Here is our target, an antibiotic biosynthesis monooxygenase from Arthrobacter: METSAYAIVHFFPGGTKDQYEASVAAAHPGEGQRPPGQIFHAAGPSDGGWRVIAIHESKESWESFRDSTLMPLLQKGVEGGFTTMPEATEIPLHNLLM

And here is the antibody Fv we start from: VH: EVQLVQSGAEVKKPGESLKISCKGSGYGFSPKTIGWVRQMPGKGLEWMGMISIEDFITYYSEKFKVQVTISADKSISTAYLQWSSLKASDTAMYYCARLAQSRVYNKDYWGQGTLVTVSS VL: DIVMTQTPLSLSVTPGQPASISCRSSQSLLQSNGNTNVHWYLQKPGQSPQLLIYEVSNRASGVPDRFSGSGSGTDFTLKISRVEAEDVGVYYCMQLTIVNTTFGQGTKVEIK

A model of the two together, with the target as the first chain:
């Protein structure tokens, strides 16, 4: 089965659970909810920082969320949120089984 | 060894466009997030903004948000700083850098600087 | 933006004497994890800036132990225990929060 799904992995050096929770609270529409077009969200500690794995239904969905939500929040700043620059890995998915 | 290599010095007239570059190279490393810093003649350092080369997430400091465009070409590990219409007040040294952020990334990498001169 | 204010802006020091540079932020830089991303840089004449101190008090690789950093909250200090001729240049404090990075105005250190 072909998929247009698009994965983004962000690694926040030195990031913590509390910083992650503050950032999600600002970027997501409500508790336990994902942004429009985001079909998967997972996060946890990794390599001395915090790693976030998100999958959007398409690259265009990711770019829309990036441009309409993430970049404005980044520009404004999130109190208590991440304070380090994330490293990104983008993956056009060949296959997605959930 | 990791290096950030910037494009050469530029002499321009007001109203002209310009795009300068910052390319990351070196064995086993490529820059992921590149920031730009302005230093006007005889003045201090000013943070302009940054870009994550992989996903193009871009931040502009408020002073520079409408003055410049920061962009990247991830296929060649290169970040760009661009003006659509230069002013004499854009005369400055411009550095690119990847900054230390934590014990995980505790080294800085700075380009050599690109001198931009804008005069009639 | 977070404003970083350095004092003094200029410092003339006899070789071998100590120097101290203060940096004050317009708001607390203490993160929820107890860390503070305040860095100190030296820009020698004609050179790119070089990292001296990261996260308030950690010396970068190759930096002599006569340099030390301290502080918390809004107040940060760089000390040079004995100034040498090679230490001349402009010193900057900088705060780094994911996208809201700002430099202090700089402190020019000269030998008298």
């Amino acid at each position: 089965m072909e998929t247009s799904a698009y994965a983004i992995v962000h690694f926040f050096p030195g990031g913590t659970k509390d910083q992650y929770e503050a950032s999600v609270a600002a970027a997501h529409p409500g508790e336990g909810q994902r942004p429009p077009g985001q079909i998967f969200h997972a996060a946890g500690p990794s390599d001395g920082g915090w790693r976030v794995i998100a999958i959007h239904e398409s690259k265009e969905s990711w770019e829309s969320f990036r441009d309409s939500t993430l970049m404005p929040l980044l520009q404004k700043g999130v109190e208590g949120g991440f304070t380090t620059m994330p490293e990104a890995t983008e993956i056009p998915l060949h296959n997605l089984l959930m | 060894e990791v290096q950030l290599v910037q494009s050469g010095a530029e002499v321009k007239k007001p109203g002209e466009s310009l795009k300068i570059s910052c390319k990351g190279s070196g064995y086993g490393f490529s820059p992921k997030t590149i920031g730009w810093v302005r230093q006007m003649p005889g003045k201090g350092l000013e943070w302009m903004g940054m870009i994550s080369i992989e996903d193009f997430i871009t931040y502009y400091s408020e002073k520079f948000k409408v003055q410049v465009t920061i962009s990247a070409d991830k296929s060649i590990s290169t970040a760009y700083l661009q003006w659509s219409s230069l002013k004499a007040s854009d005369t400055a040294m411009y550095y690119c850098a990847r900054l230390a952020q934590s014990r995980v990334y505790n080294k800085d990498y700075w380009g050599q600087g690109t001198l931009v001169t804008v005069s009639s | 933006d977070i404003v970083m204010t350095q004092t003094p802006l200029s410092l003339s020091v006899t070789p071998g004497q100590p120097a101290s540079i203060s940096c004050r932020s317009s708001q607390s830089l203490l993160q929820s994890n107890g860390n503070t991303n305040v860095h100190w840089y030296l820009q020698k004449p004609g050179q790119s800036p070089q990292l001296l101190i990261y996260e308030v008090s950690n010396r970068a690789s190759g930096v002599p132990d006569r340099f030390s950093g301290s502080g918390s909250g809004t107040d940060f200090t760089l000390k040079i225990s004995r100034v040498e001729a090679e230490d001349v240049g402009v010193y900057y404090c900088m705060q780094l929060t994911i996208v809201n990075t700002t430099f202090g105005q700089g402190t020019k250190v000269e030998i008298k």

The site centers on target residues T83 to E90, which run from a loop into a strand and include the hydrophobic M85 and the acidic E87. CDR-H2 also reaches H10 on another strand and a helical surface carrying W62, R66, M71, L74 and Q75. CDR-H3 covers P13, and the light chain meets T83.

Antibody residues carry the label VH or VL and are numbered sequentially along each chain; unlabeled residues are the target's. Every structure and every effect on binding you will meet here comes from computation, with no measurement behind it.

We begin with two swaps in CDR-H1, VH P31N and VH T33V. Together they are predicted to stabilize the complex greatly, and this variant becomes the current lead. The proline has no lasting contact, whereas the asparagine grazes M85 and E87. Valine rests on M85 just as threonine does, but trades a hydroxyl for a methyl, which plausibly suits a methionine better. We cannot divide the credit between the two.

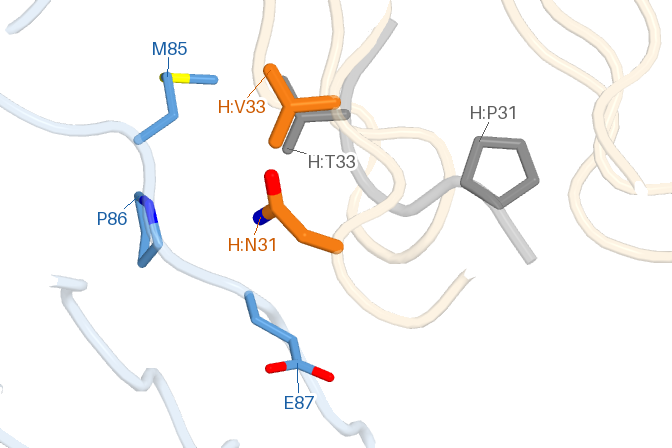
VH P31N and VH T33V beside M85, P86 and E87, with old side chains gray, new ones orange and target residues blue. Here and below, any dashes link polar atoms that lie close in one sampled model; the text follows the consensus of the predictions, so the two can differ.

Round two tries VH S52N with VH I57F. The prediction is a large destabilization, so the current lead stands. Locally things look fine: asparagine turns serine's light touch into a hydrogen bond to the P86 backbone, and phenylalanine adds L74 to isoleucine's contacts with R66, M71 and M85. But VH Y59 leaves L74, VH Y60 loses its hydrogen bond to Q75, and VH K74 loses its salt bridge to E90. The extra bulk may displace its neighbors.

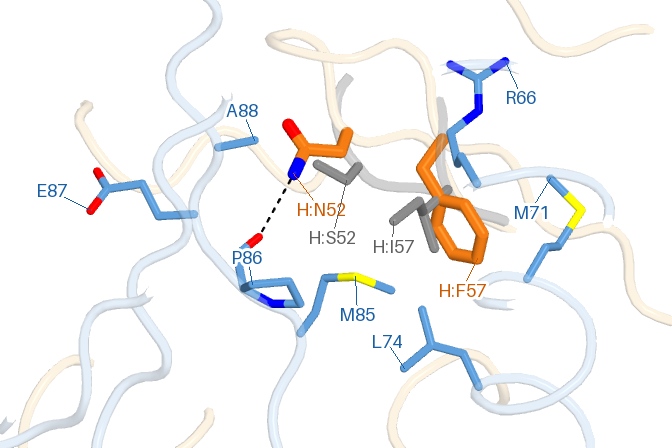
VH S52N and VH I57F among R66, M71, L74, M85 and P86.

Next comes VH I57L alone, which is predicted to stabilize the complex and joins the current lead. Isoleucine lies against R66, M71 and M85, while leucine in this model keeps only R66, and VH V104 slips off P13. Moving the branch point away from the backbone may ease the fit, but the contacts do not explain the gain.

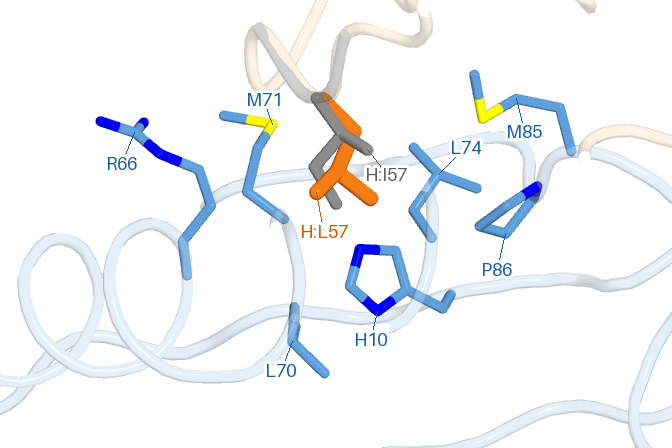
VH I57L near R66, L70, M71, L74 and M85.

Round four pairs VH D55L with VH Y105A, and is predicted to destabilize the complex severely. The aspartate hydrogen-bonds to H10, sits against W62, A88 and E90, and bonds through its backbone to R66. The tyrosine covers F11 and P13 and hydrogen-bonds to E87. With both polar side chains gone, the antibody cannot be placed reliably, and we cannot say which loss matters more.

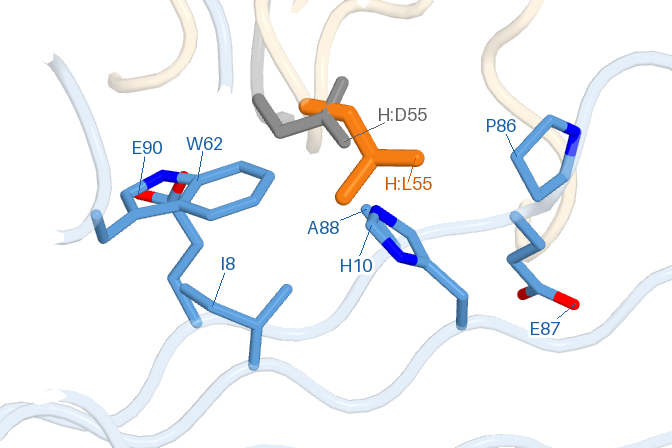
VH D55L laid onto the earlier design's pose, near H10, W62, A88 and E90.

With VH M50I and VL S32H, predicted stability is essentially unchanged, and neither swap is kept. Isoleucine takes over methionine's contact with M85, so either hydrophobic side chain seems to serve. Histidine, like serine, only skims G80. Elsewhere, VL N33 picks up T16 and VH D55 lets go of E90.

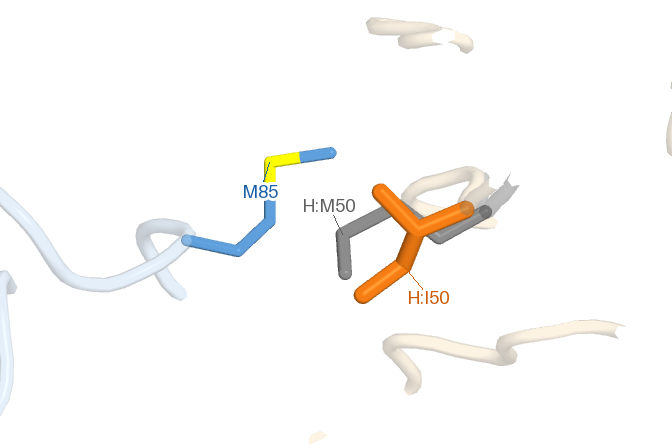
VH M50I next to M85.

Round six moves to CDR-H3 with VH Q101R and VH Y105T. The pair is predicted neither to stabilize nor to destabilize the complex, and we leave it behind. Arginine keeps glutamine's hydrogen bond to the M85 backbone, exchanges T84 for P13, and forms a salt bridge with E87. Threonine gives up tyrosine's hold on F11 and P13 and scarcely reaches E87. Perhaps the arginine makes up for the missing ring.

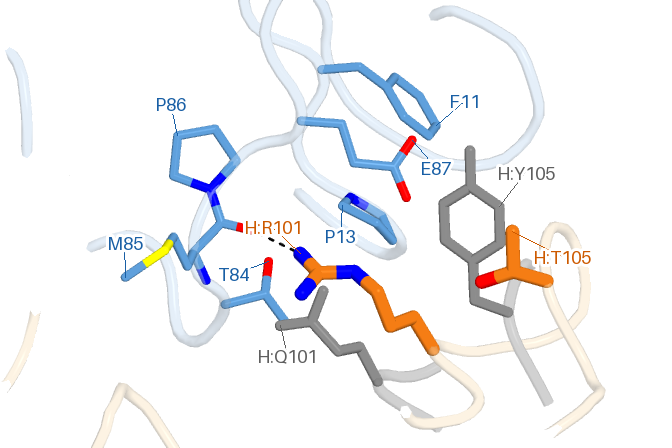
VH Q101R and VH Y105T with F11, P13, T84, M85 and E87.

What about VH V104S? Predicted stability stays about level, and the current lead keeps its valine. That valine touches F11 and G48, whereas serine finds no regular partner. VH Q101 also leaves T84, and VH Y105 leaves F11 and P13. This patch of packing apparently contributes little.

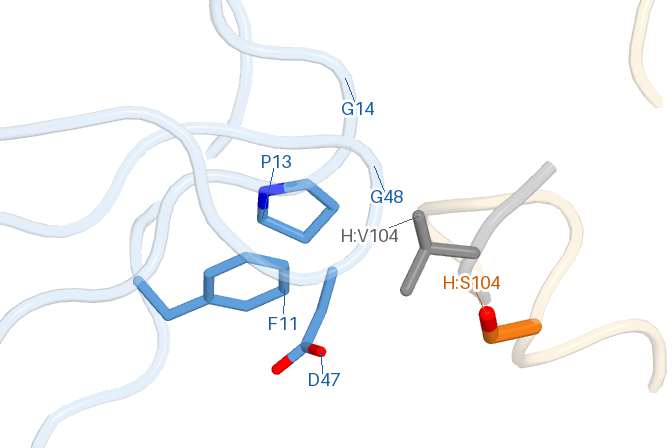
VH V104S near F11, P13 and G48.

Round eight combines VH T58F and VL I98M, with no appreciable change in predicted stability, so neither carries forward. Where threonine brushes M71 and L74, phenylalanine settles on M71 and its backbone bonds to Q75, but VH Y60 loses its own bond to Q75. Methionine preserves isoleucine's contacts with L74, T83, T84 and M85, including the backbone bond to T83, and adds F82. Extra contact need not mean extra stability.

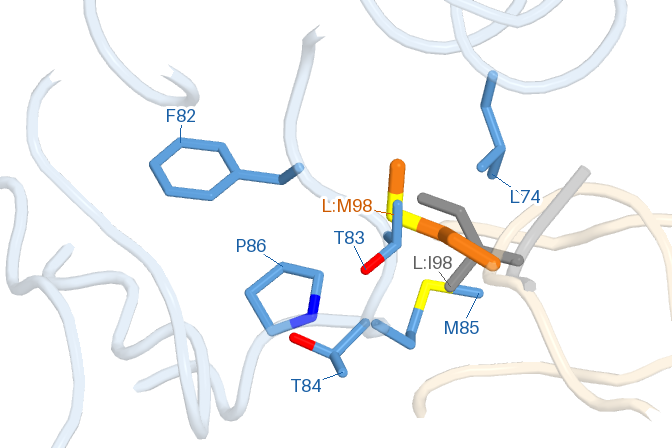
VL I98M against L74, F82, T83, T84 and M85.

Now take VH S52Y with VL N33T. These are predicted to destabilize the complex sharply. In the current lead, the serine sits just within reach of M85, P86 and A88, and the asparagine rests on Q19. The variant has no dependable bound arrangement. A tyrosine ring may be too large for the serine's space, although the light-chain swap could contribute.

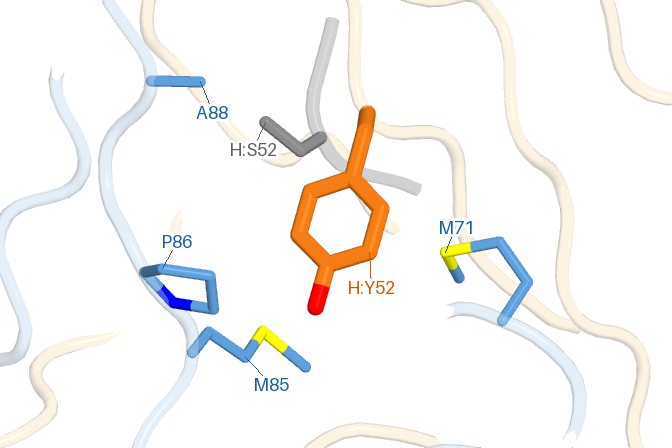
VH S52Y with M71, M85, P86 and A88.

Round ten makes a single swap, VH D55N, which is predicted to destabilize the complex. Asparagine has nearly the shape of aspartate but no charge. It retains the hydrogen bonds to H10 and R66 and the contact with A88, yet loses W62 and E90. The carboxylate seems to suit this spot beside H10, even with the acidic E90 close by.

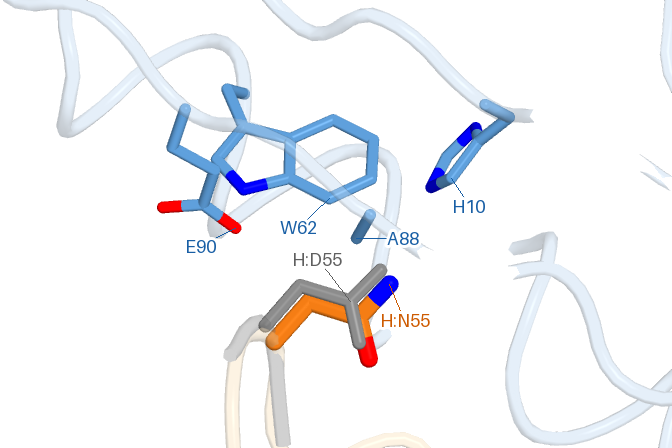
VH D55N beside H10, W62, A88 and E90.

At the same position, VH D55Y brings a large predicted destabilization. No trustworthy placement emerges, so we have no new contacts to read. A bulky ring probably cannot reproduce aspartate's compact, polar fit among H10, W62 and A88.

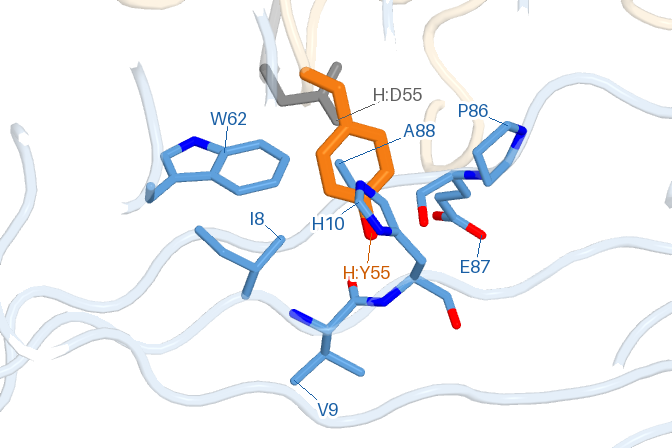
VH D55Y laid onto the earlier design's pose, near H10, W62 and A88.

Round twelve introduces VH E54G and VH F56G. The pair is predicted to stabilize the complex, and both enter the current lead. Glutamate's contact with A88 fades to a graze, and the phenylalanine has only a faint touch on R66 and M71 to begin with. The gains lie elsewhere: VH N31 forms a backbone-to-backbone hydrogen bond with A88, VH K32 makes a salt bridge with E87, and VH S52 settles on M85. In exchange, VH Q101 loses its bond to M85 and VH Y105 leaves F11. Glycines on either side of VH D55 may let the loop seat better, and removing a negative charge near E90 may also help.

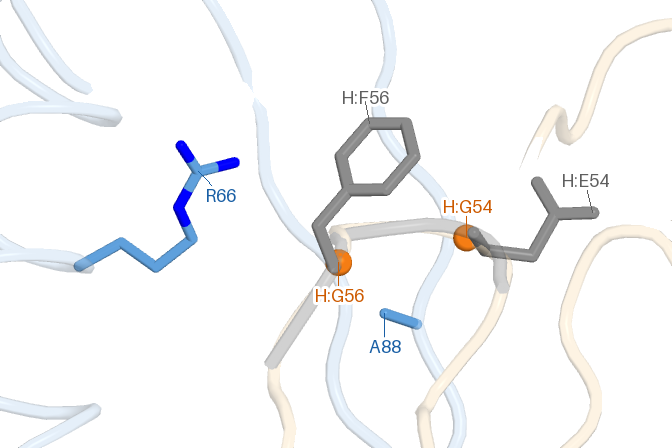
VH E54G and VH F56G with R66 and A88.

On that background we try VH D55K, and the complex is predicted to be strongly destabilized. The aspartate still holds H10, W62, R66, A88 and E90 in the current lead, but the lysine variant cannot be positioned with any certainty. You might expect a positive charge to suit E90. Presumably that cannot replace the short acid's fit against H10.

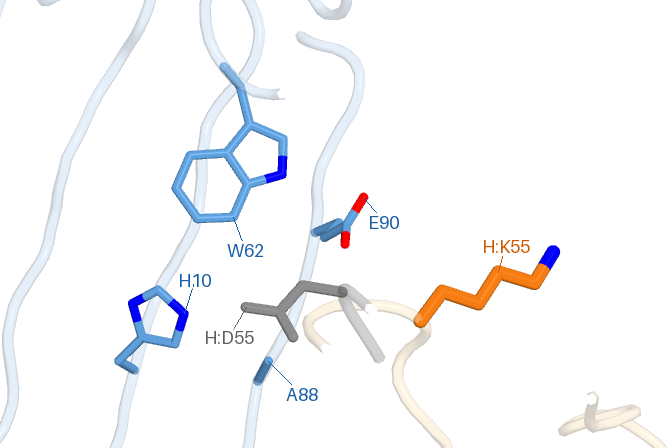
VH D55K near H10, W62, A88 and E90.

Round fourteen, VH K32L with VL N35R, is predicted to destabilize the complex. Leucine cannot form lysine's salt bridge and hardly reaches E87, and the neighboring VH N31 loses its backbone bond to A88. The light-chain position has no persistent target contact before or after. That points toward the lysine, without isolating it.

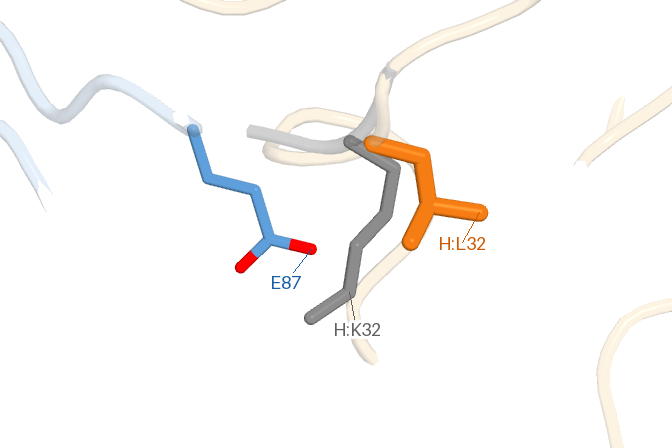
VH K32L beside E87.

Then comes VH T58I, which is neutral for predicted stability and is not adopted. Threonine and isoleucine both merely skirt M71, L74, Q75 and M85. A more hydrophobic side chain seems to earn nothing here, in keeping with the earlier phenylalanine.

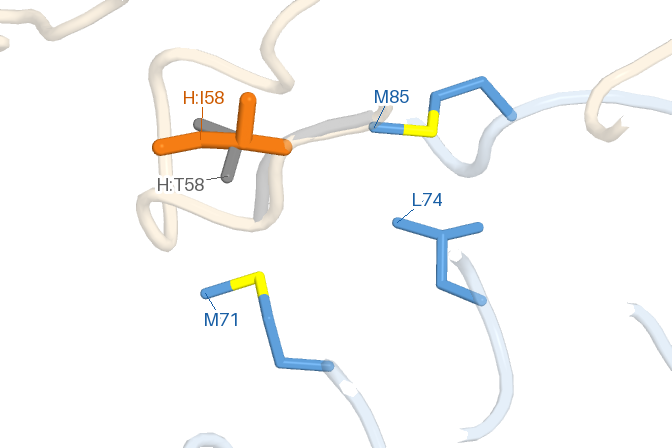
VH T58I near M71, L74 and M85.

In round sixteen, the swaps are VH S52F and VH Y59S, and the predicted destabilization is large. Phenylalanine lies against M85 and P86 but cannot make serine's hydrogen bond to the P86 backbone. Shrinking the tyrosine removes its packing against L74 and Q75. VH N31 gains contact with E87 and VH Q101 with M85, yet VH D55 comes away from H10, W62 and A88. Either swap, or both, may be unseating CDR-H2.

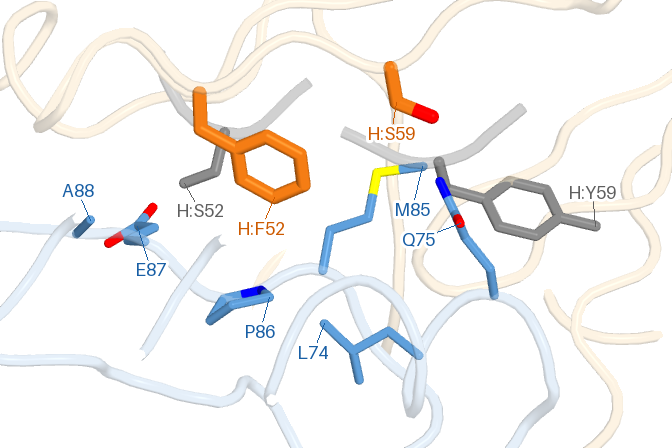
VH S52F and VH Y59S with L74, Q75, M85 and P86.

VH G54A adds just a methyl group, and is predicted to destabilize the complex greatly. Alanine presses on A88, which glycine only grazes. VH R98 gains a salt bridge to E87 and VH Q101 a bond to M85, but VH S52 loses M85 and P86, and VH L57 loses L74. Since earlier leads accommodate glutamate here, size alone is an unlikely explanation. The loop in its present form may depend on glycine's backbone freedom.

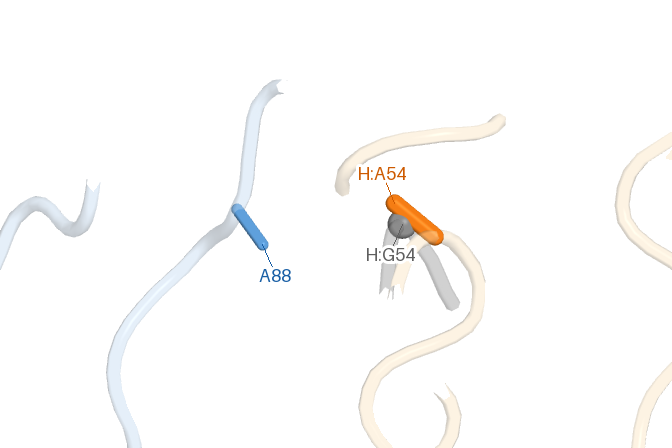
VH G54A next to A88.

Round eighteen brings VH S30R and VH D55R, which together are predicted to destabilize the complex heavily. The serine has no regular contact to lose, while the aspartate has its whole network around H10 and W62. The variant yields no reliable bound structure. The other replacements of VH D55 make that swap the likelier cause.

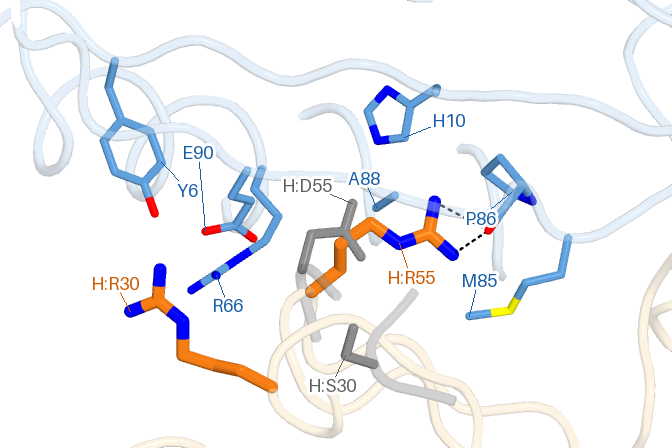
VH S30R and VH D55R with Y6, H10, R66, A88 and E90.

So the best design overall is the lead from round twelve: VH: EVQLVQSGAEVKKPGESLKISCKGSGYGFSNKVIGWVRQMPGKGLEWMGMISIGDGLTYYSEKFKVQVTISADKSISTAYLQWSSLKASDTAMYYCARLAQSRVYNKDYWGQGTLVTVSS VL: DIVMTQTPLSLSVTPGQPASISCRSSQSLLQSNGNTNVHWYLQKPGQSPQLLIYEVSNRASGVPDRFSGSGSGTDFTLKISRVEAEDVGVYYCMQLTIVNTTFGQGTKVEIK

It carries VH P31N, VH T33V, VH E54G, VH F56G and VH I57L. Together they are predicted to stabilize the complex greatly relative to the start, and the interface is modelled with confidence.

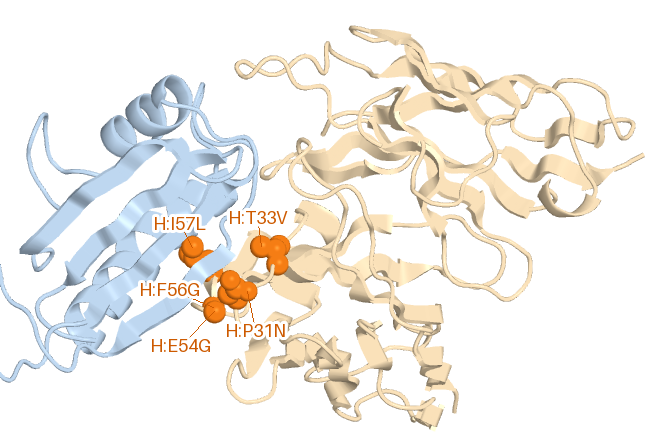
The whole final complex, with the target pale blue, the antibody pale orange and side chains that differ from the start as orange spheres.

What, then, does this target want? Most clearly, the predictions favor aspartate at VH 55, bonded to H10 and tucked against W62 and A88. Around it they favor a compact CDR-H2, with serine at VH 52 bonding to the P86 backbone and glycine at VH 54 and VH 56, though only the first glycine is tested alone. Leucine is preferred at VH 57, where in the final model it lies along R66, L70, M71 and L74, with VH Y59 nearby on L74 and Q75.

The favored design surrounds M85 with the hydrophobic side chains of VH V33, VH M50 and VL I98. It meets the target's acids with lysines, VH K32 at E87 and VH K74 at E90, and pairs backbones through VH N31 at A88 and VL I98 at T83.

There appears to be latitude at VH 58 and VH 104, and for another hydrophobic residue at VH 50 or VL 98. The predictions argue against replacing VH D55, even with asparagine, and against adding even a methyl at VH 54. Less directly, since the evidence comes from paired swaps, they also argue against enlarging VH S52, trimming VH Y59 or removing the charge of VH K32.